# Substitutions in an antibody Fv against an LSM domain protein

The target is an LSM domain-containing protein from Acidobacteriota.

Target sequence: MSNEAKYLRLLADNKTTIVVHLNGGEEFRGYIEYYDKRFIRLTRRGQPNLFIFKHDIKYLYEESNLPERQTA

Starting Fv, numbered sequentially along each chain: VH: QVQLQESGAELMKPGASVKLSCKTSGYDSFLVYIEWLKQRPGHGLEWVGEIYPDDGVTKYNEKFKGRATFTADTSSNMAYMQLSSLTTEDSAIYYCARLNLFQLPRMDYWGQGTSVTVSS VL: DIVMTQSPSSLSVSAGEKVTLSCKSSQSLVEGSDKINLLAWYQQKPGQAPKLLIYGASYRDSGVPDRFTGSGSGTDFTLTISSVQAEDLAVYYCQNLVSIPYTFGAGTKLELK

Modelled complex:
């Protein structure tokens, strides 16, 4: 199991809140319920859950693990 | 360990086509793109474009659109760039790099580069 | 296309000195509700491929020494090397990652006296 696969499994198992940015400019917050080769299933509080194709993802990150920004 | 291994140097004539390869290992292709970059002496780095290997979706820098073609074969962990209608301005080192989309986008691993020389 | 402008074009310093490299973008690199700056810095030593130093304007890649600090936001970014060492001789590039084409600056060449 690659490090990427282990990381994705950990995010799903722990229901870690992630932020997903899509190539079209959309931004979604939730946790990975499950995933396969082609998509992730993102569960969102109080909103419809999403199937997001992997090739539509611009980037993602953990909401709580974003390193602090340096300020001037 | 993540590695990108590029094909060897190419000596080409103007008007020809070249096909460069990039063999990837040590990671899954989930949420990573293969990027192609051009570096001429004194001109820095120029983005040629990218491919998402799992489904073959590509994006090209308009400067290379119609001349550059990206393909990938996930069964062999290979990505390819074909560049046609070569001129001496295409003489450069070409890199493949992995664009990682986990934890903000970044080109975190690079191939060693392939030198392409186009001379009449 | 987003134009990335780096200054100075070259810089000669003594080991142990602090250096600051500038990168300016023609458009804001800020994205999203979390105000993420999609800017990366790379180091390229002679005869080698570029190596990632900084991503998201301020986050060090794994294994990058603490003397390298990325800062700035919007259109103005800096890379600071707090105490330059001999192995830091390289060209440094900044890169737009907010929109394609993913453009690079022309680079800053760092030399030691």
């Amino acid at each position: 199991m690659s490090n990427e696969a282990k990381y994705l499994r950990l995010l799903a198992d722990n229901k870690t809140t992630i932020v997903v940015h899509l190539n079209g400019g959309e931004e979604f917050r939730g946790y990975i319920e499950y995933y396969d080769k082609r998509f992730i299933r993102l569960t969102r509080r109080g909103q419809p859950n999403l199937f997001i194709f992997k090739h539509d993802i611009k980037y993602l990150y953990e909401e709580s693990n974003l390193p602090e920004r340096q300020t001037a | 360990q993540v590695q990108l291994q590029e094909s060897g140097a190419e000596l080409m004539k103007p008007g020809a086509s070249v096909k460069l390869s990039c063999k990837t290992s040590g990671y899954d292709s989930f949420l990573v793109y293969i990027e192609w970059l051009k570096q001429r002496p004194g001109h820095g780095l120029e983005w040629v474009g990218e491919i998402y290997p799992d489904d073959g979706v590509t994006k090209y820098n308009e400067k290379f659109k119609g001349r550059a073609t990206f393909t990938a074969d996930t069964s062999s962990n290979m990505a390819y760039m074909q560049l046609s209608s070569l001129t001496t301005e295409d003489s450069a080192i070409y890199y493949c790099a992995r664009l990682n989309l986990f934890q903000l986008p970044r080109m975190d691993y690079w191939g060693q580069g392939t030198s392409v020389t186009v001379s009449s | 296309d987003i134009v990335m402008t780096q200054s100075p074009s070259s810089l000669s310093v003594s080991a142990g000195e602090k250096v600051t490299l500038s990168c300016k973008s023609s458009q804001s690199l800020v994205e999203g509700s979390d105000k993420i700056n999609l800017l990366a810095w790379y180091q390229q030593k002679p005869g080698q491929a570029p190596k990632l130093l900084i991503y998201g304007a301020s986050y060090r890649d794994s294994g990058v020494p603490d003397r390298f600090t990325g800062s700035g936001s919007g259109t103005d970014f800096t890379l600071t090397i707090s105490s330059v060492q001999a192995e830091d001789l390289a060209v440094y590039y900044c890169q737009n990652l907010v929109s394609i084409p993913y453009t690079f600056g022309a680079g800053t060449k760092l030399e030691l006296k």

All structures and binding effects here are computed rather than measured, so experiments might show something different.

1. Heavy L104F is predicted to improve binding and becomes the incumbent. Like the leucine, the phenylalanine lies against target Tyr59 and Tyr61, and its ring may suit this aromatic stretch of strand, although the backbone hydrogen bond to target Leu60 is lost. The surroundings shift too: heavy Gln103 moves its hydrogen bond from target Tyr7 to Asn65, and light Tyr59 bonds to the backbone of that asparagine. The benefit therefore need not come from the ring's own contacts.

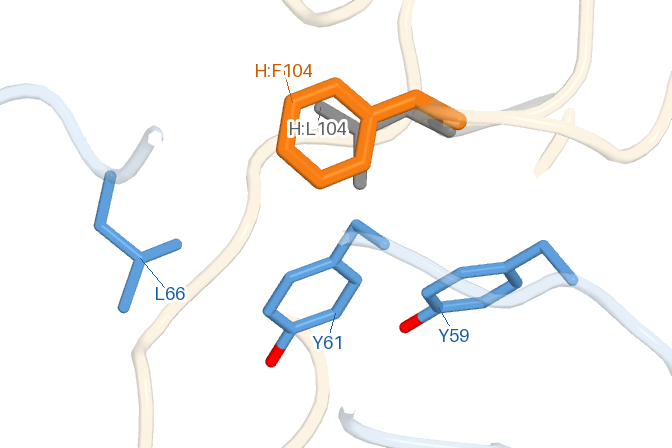
Heavy L104F beside target Tyr59, Tyr61 and Leu66, with the old side chain gray, the new one orange and target residues blue. These views use one predicted model apiece and draw its polar contacts as dashes; the discussion ignores those that don't recur across predictions.

2. Heavy L31M + Y33N + D55T + R98K leaves the Fv binding about as well as the incumbent in the model, and is not kept. Heavy Met31 still meets target Ile57 and Leu60 but leaves Lys54. Heavy Asn33 and Thr55 lack their predecessors' hydrogen bonds to target His55, while heavy Lys98 preserves the salt bridge to target Glu4. Either the bonds to His55 matter little or something in the group offsets their loss.

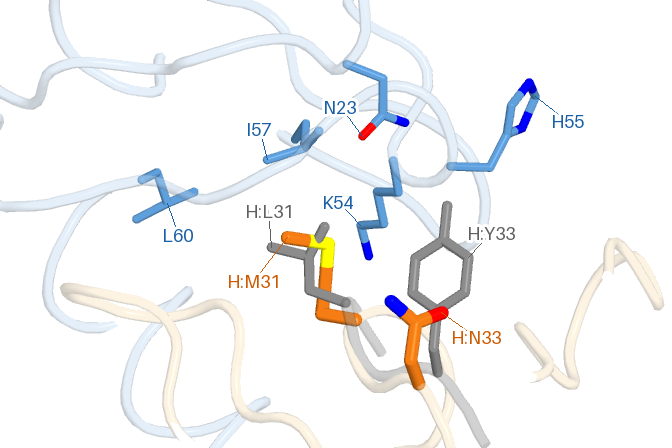
Heavy L31M + Y33N with target Lys54, His55, Ile57 and Leu60.

3. With heavy Q103F + light E31Y + light D34H + light Y59F, the predicted interaction is essentially unaffected, and the incumbent stays. The light chain gives up its salt bridges to target Lys58 and Arg29, along with the hydroxyl that bonded to target Asn65. In exchange, light Tyr31 hydrogen-bonds to the backbone of target Leu22 and Asn23, and heavy Phe103 rests against target Tyr61. Gains and losses may roughly cancel.

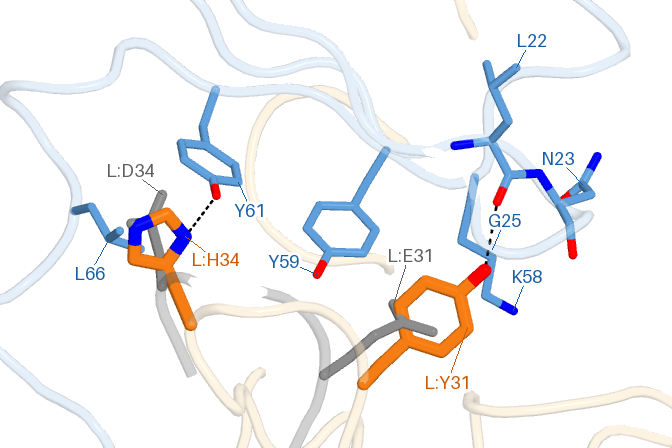
Light E31Y + D34H with target Leu22, Asn23, Lys58, Tyr59, Tyr61 and Leu66.

4. Heavy P105Y is expected to impair binding and is dropped. The proline contacts target Tyr59, and the tyrosine extends to Lys58 as well, but neighbouring heavy Phe104 loses touch with target Tyr59. That contact also disappeared in variant 2 without evident cost, so it is an incomplete explanation. A bulky, rigid ring may simply be hard to accommodate at this point in CDR-H3.

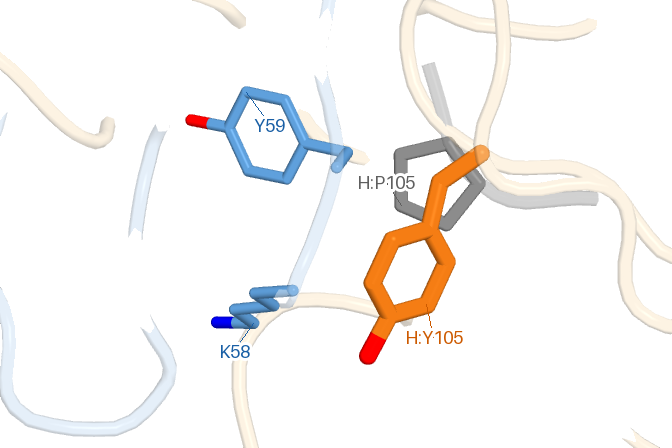
Heavy P105Y with target Lys58 and Tyr59.

5. Heavy L101I gives an Fv predicted to bind much as before, so the incumbent is unchanged. The isoleucine retains the contacts with target Lys58 and Tyr59 and the backbone bond to Leu60, and also reaches Ile57. Heavy Tyr33 and Lys59 gain hydrogen bonds to target Ile57 and Asn23, respectively, but these additions bring no clear advantage.

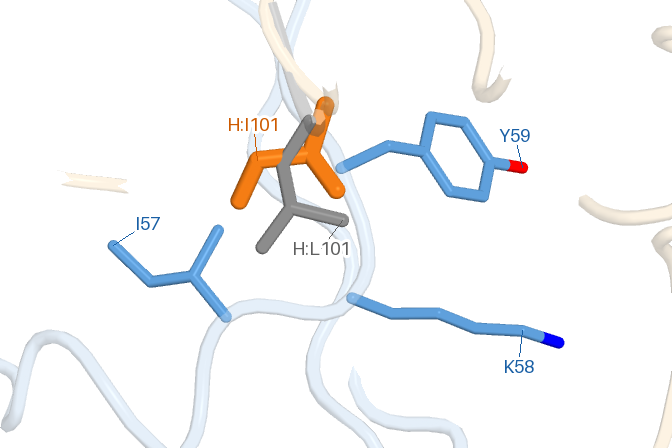
Heavy L101I with target Ile57, Lys58 and Tyr59.

6. With heavy Y33G + heavy F102W + light S33Y + light D34N, the computed interaction suffers, and the group is discarded. Heavy Trp102 reaches target Leu11 but leaves Glu4, and heavy Gly33 has no side chain to bond to target His55. Light Tyr33 loses the serine's side-chain hydrogen bonds to target Glu27 and Arg29, and light Asn34 cannot form the salt bridge to that arginine. The accumulated polar losses or the larger ring could be responsible, but no single substitution can be blamed.

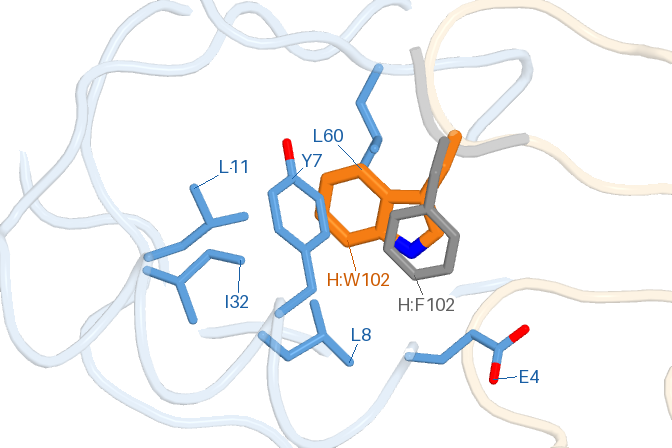
Heavy F102W with target Glu4, Tyr7, Leu8, Leu11 and Leu60.

7. Heavy P105M makes little difference to predicted binding and is not adopted. Like the tyrosine in variant 4, methionine adds target Lys58 to the proline's contact with Tyr59. This time heavy Phe104 stays against target Tyr59 and recovers the backbone bond to Leu60, suggesting that a flexible side chain disturbs the loop less than an aromatic one.

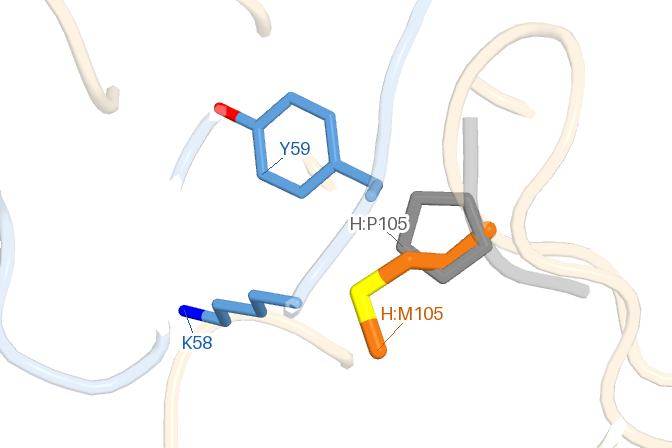
Heavy P105M with target Lys58 and Tyr59.

8. Heavy Y52P leaves the modelled Fv binding about equally well, and the incumbent stands. The tyrosine lies against target Lys54 and His55, whereas the proline has no lasting contact with the target. Heavy Pro53 and Asp54 now meet target Lys54, which may compensate for the missing ring.

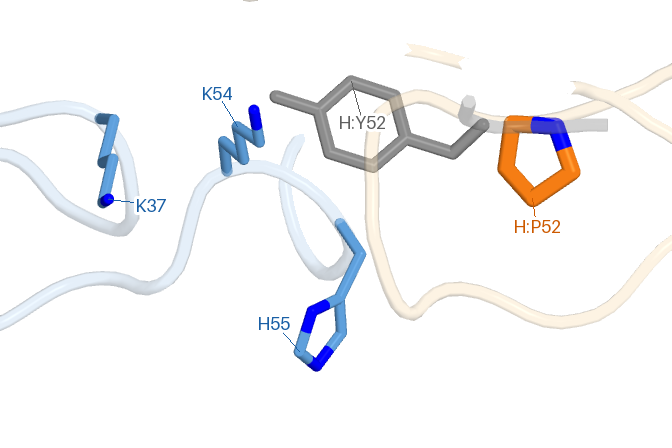
Heavy Y52P with target Lys37, Lys54 and His55.

9. For heavy L31H + Y33I + V57I + F104W, the predicted interaction hardly changes, and none of the substitutions is kept. Heavy His31 only grazes the target where the leucine sat against Lys54, Ile57 and Leu60. Heavy Ile33 loses the hydrogen bond to target His55, while heavy Ile57 makes fuller contact with that histidine than the valine did. Heavy Trp104 remains on target Tyr59 and Tyr61, so there appears to be room for a larger ring.

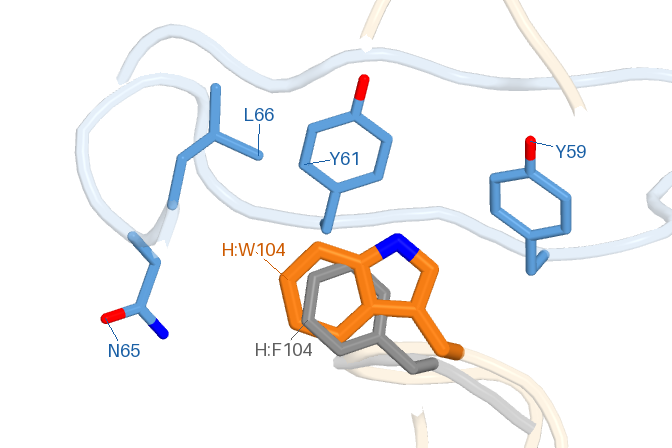
Heavy F104W with target Tyr59, Tyr61, Asn65 and Leu66.

10. Heavy F30D is predicted to strengthen binding and joins heavy L104F in the incumbent. The phenylalanine touches target Leu8, Tyr35 and Lys54. The aspartate keeps only the lysine, but forms a salt bridge with it. Pairing that charge seems to be worth more than the ring's hydrophobic contacts, even though heavy Asp108 now sits near the similarly charged target Glu4.

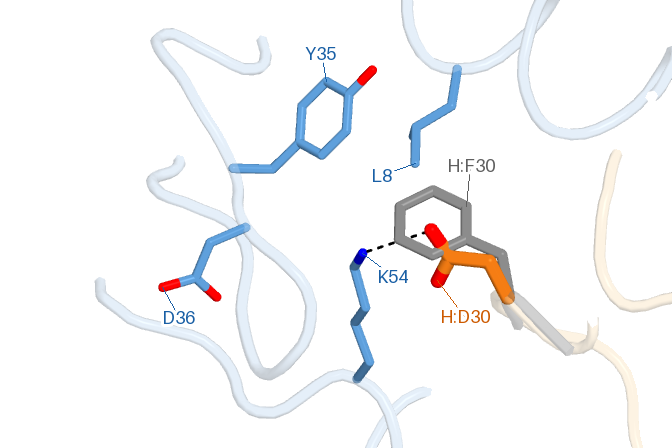
Heavy F30D with target Leu8, Tyr35, Asp36 and Lys54.

11. Heavy D28S yields an Fv expected to bind about the same, and is set aside. The aspartate's hydrogen bond to target Ser2 is replaced by one from the binder's backbone, and heavy Asp30 picks up contact with target Leu8. A negative charge appears unnecessary at heavy position 28.

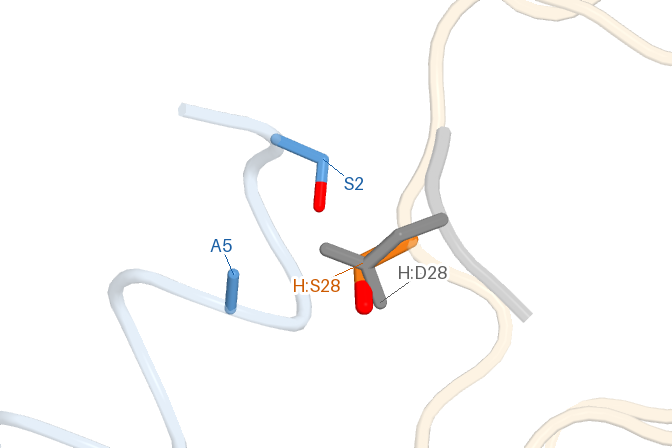
Heavy D28S with target Ser2 and Ala5.

12. With heavy L101I + F102L + Q103G + F104I, the computed interaction benefits, and this variant becomes the incumbent. Heavy Ile101 adds contact with target Ile57, whose backbone also gains a hydrogen bond with heavy Tyr33, though the same changes did not help in variant 5. Heavy Leu102 stays against target Glu4, Tyr7 and Leu60 but leaves Leu8. Heavy Gly103 keeps the backbone bond to target Leu60 while losing Asn65, and heavy Ile104 makes no persistent contact. The contacts do not explain the gain. Smaller side chains and a flexible glycine might let the loop settle more easily along the target strand, but the credit belongs to the group.

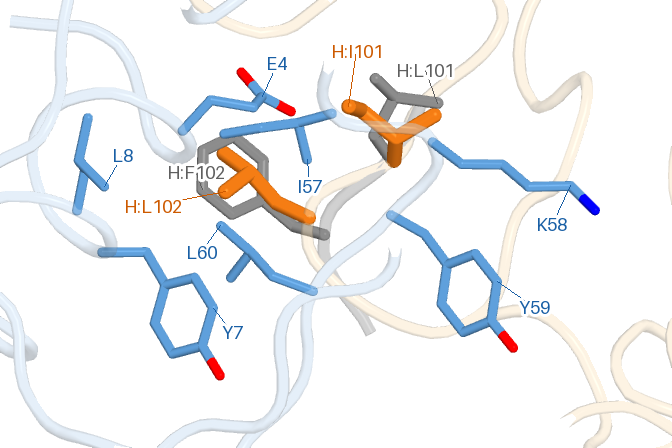
Heavy F102L + L101I with target Glu4, Tyr7, Leu8 and Ile57 through Leu60.

13. Light D34K has no appreciable effect on predicted binding and is not carried forward. The aspartate forms a salt bridge with target Arg29 and a hydrogen bond with Tyr61, but also sits close to the negative Glu27. The lysine instead lies against target Tyr61 and Glu63, and light Ser33 loses its bond to target Arg29. Relief of the repulsion may balance the lost polar bonds.

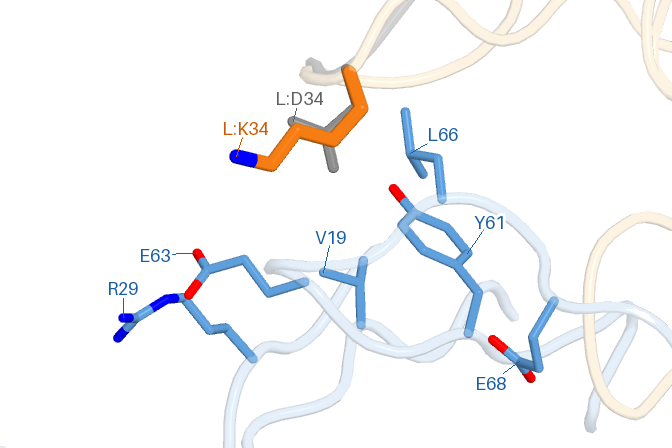
Light D34K with target Arg29, Tyr61, Glu63 and Leu66.

14. Heavy Y33F leaves the Fv with much the same modelled affinity, so the tyrosine stays. Removing the hydroxyl removes the hydrogen bonds to the backbone of target His55 and Ile57, while the ring settles against His55. Those bonds apparently contribute little net benefit, in keeping with variants 2 and 9.

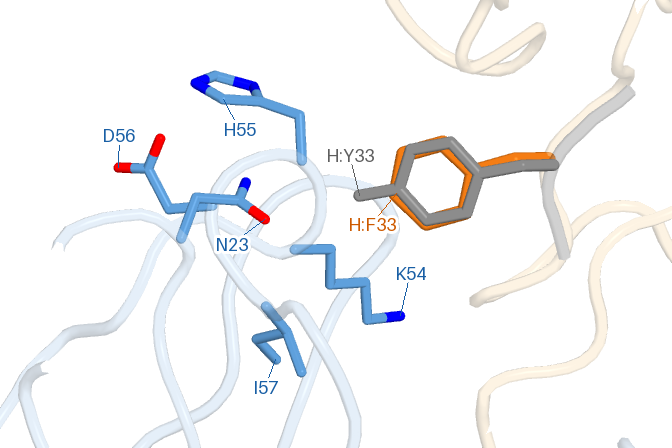
Heavy Y33F with target Lys54, His55, Asp56 and Ile57.

15. With light I100N, the predicted interaction is practically unaffected, and the incumbent remains. Neither side chain engages the target consistently, which probably explains why a polar residue can replace a hydrophobic one. A new contact between heavy Ile104 and target Pro67 brings no evident gain.

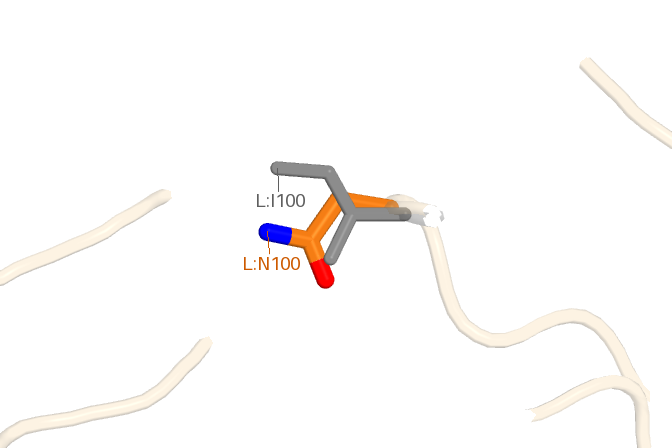
Light I100N, with no target residue near enough to be drawn.

16. Heavy P105M, now in the remodelled CDR-H3, is again predicted to make little difference to binding and is not kept. The methionine spans target Lys58 and Tyr59 where the proline meets only the tyrosine, and heavy Leu31 loses contact with target Ile57. In both versions of the loop, the longer reach appears tolerated without being useful.

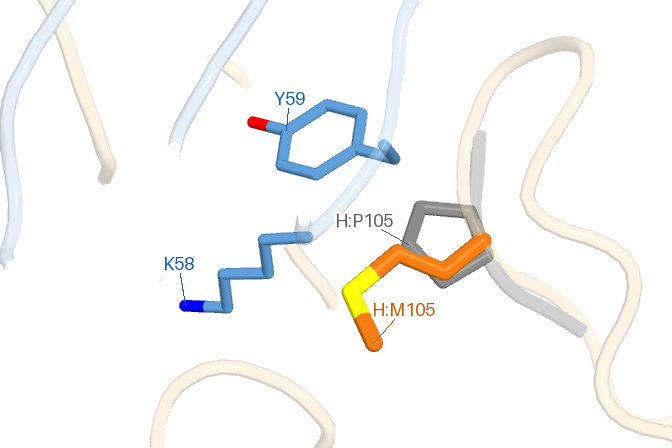
Heavy P105M beside target Lys58 and Tyr59.

The best design overall is variant 12, which differs from the start by heavy F30D + L101I + F102L + Q103G + L104I. It is predicted to bind far better than the starting Fv, and its interface is modelled with confidence.

Final Fv: VH: QVQLQESGAELMKPGASVKLSCKTSGYDSDLVYIEWLKQRPGHGLEWVGEIYPDDGVTKYNEKFKGRATFTADTSSNMAYMQLSSLTTEDSAIYYCARLNILGIPRMDYWGQGTSVTVSS VL: DIVMTQSPSSLSVSAGEKVTLSCKSSQSLVEGSDKINLLAWYQQKPGQAPKLLIYGASYRDSGVPDRFTGSGSGTDFTLTISSVQAEDLAVYYCQNLVSIPYTFGAGTKLELK

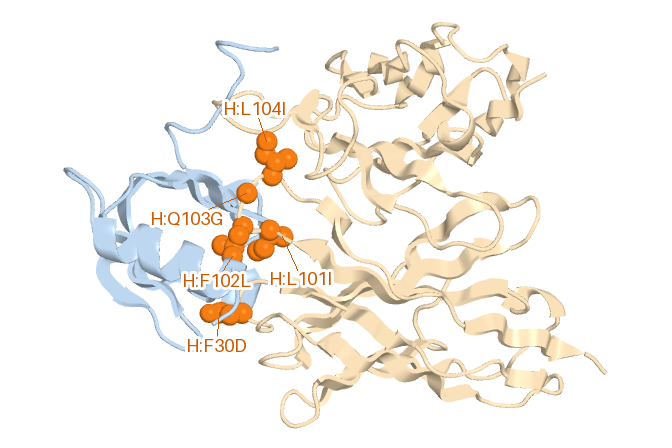
The whole final complex, with the target pale blue, the binder pale orange and the side chains that differ from the start as orange spheres.

The predictions favor a binder that lays CDR-H3 along target Ile57 to Leu60, with heavy positions 101 and 103 hydrogen-bonded to the Leu60 backbone. The preferred combination has an aliphatic side chain at heavy 101 over target Ile57, Lys58 and Tyr59, leucine at heavy 102 between the target helix and strand, then glycine and isoleucine. An aromatic at heavy 104 helps in the original loop but is dispensable in this one. Heavy 105 accepts proline or methionine against target Tyr59.

Outside that loop, the clearest preference is for aspartate at heavy 30, opposite target Lys54. The final model also pairs heavy Arg98 with target Glu4 and light Glu31 with target Lys58, although neither pairing is tested alone. The charges at heavy 28 and light 34, the hydroxyl at heavy 33 and the ring at heavy 52 can each be changed at little predicted cost.

The predictions argue against tyrosine at heavy 105, and against combining tryptophan at heavy 102 with the loss of polar contacts at heavy 33, light 33 and light 34. Extra contacts often bring no predicted gain on this target, where a matched charge and a well-fitting loop appear to matter more.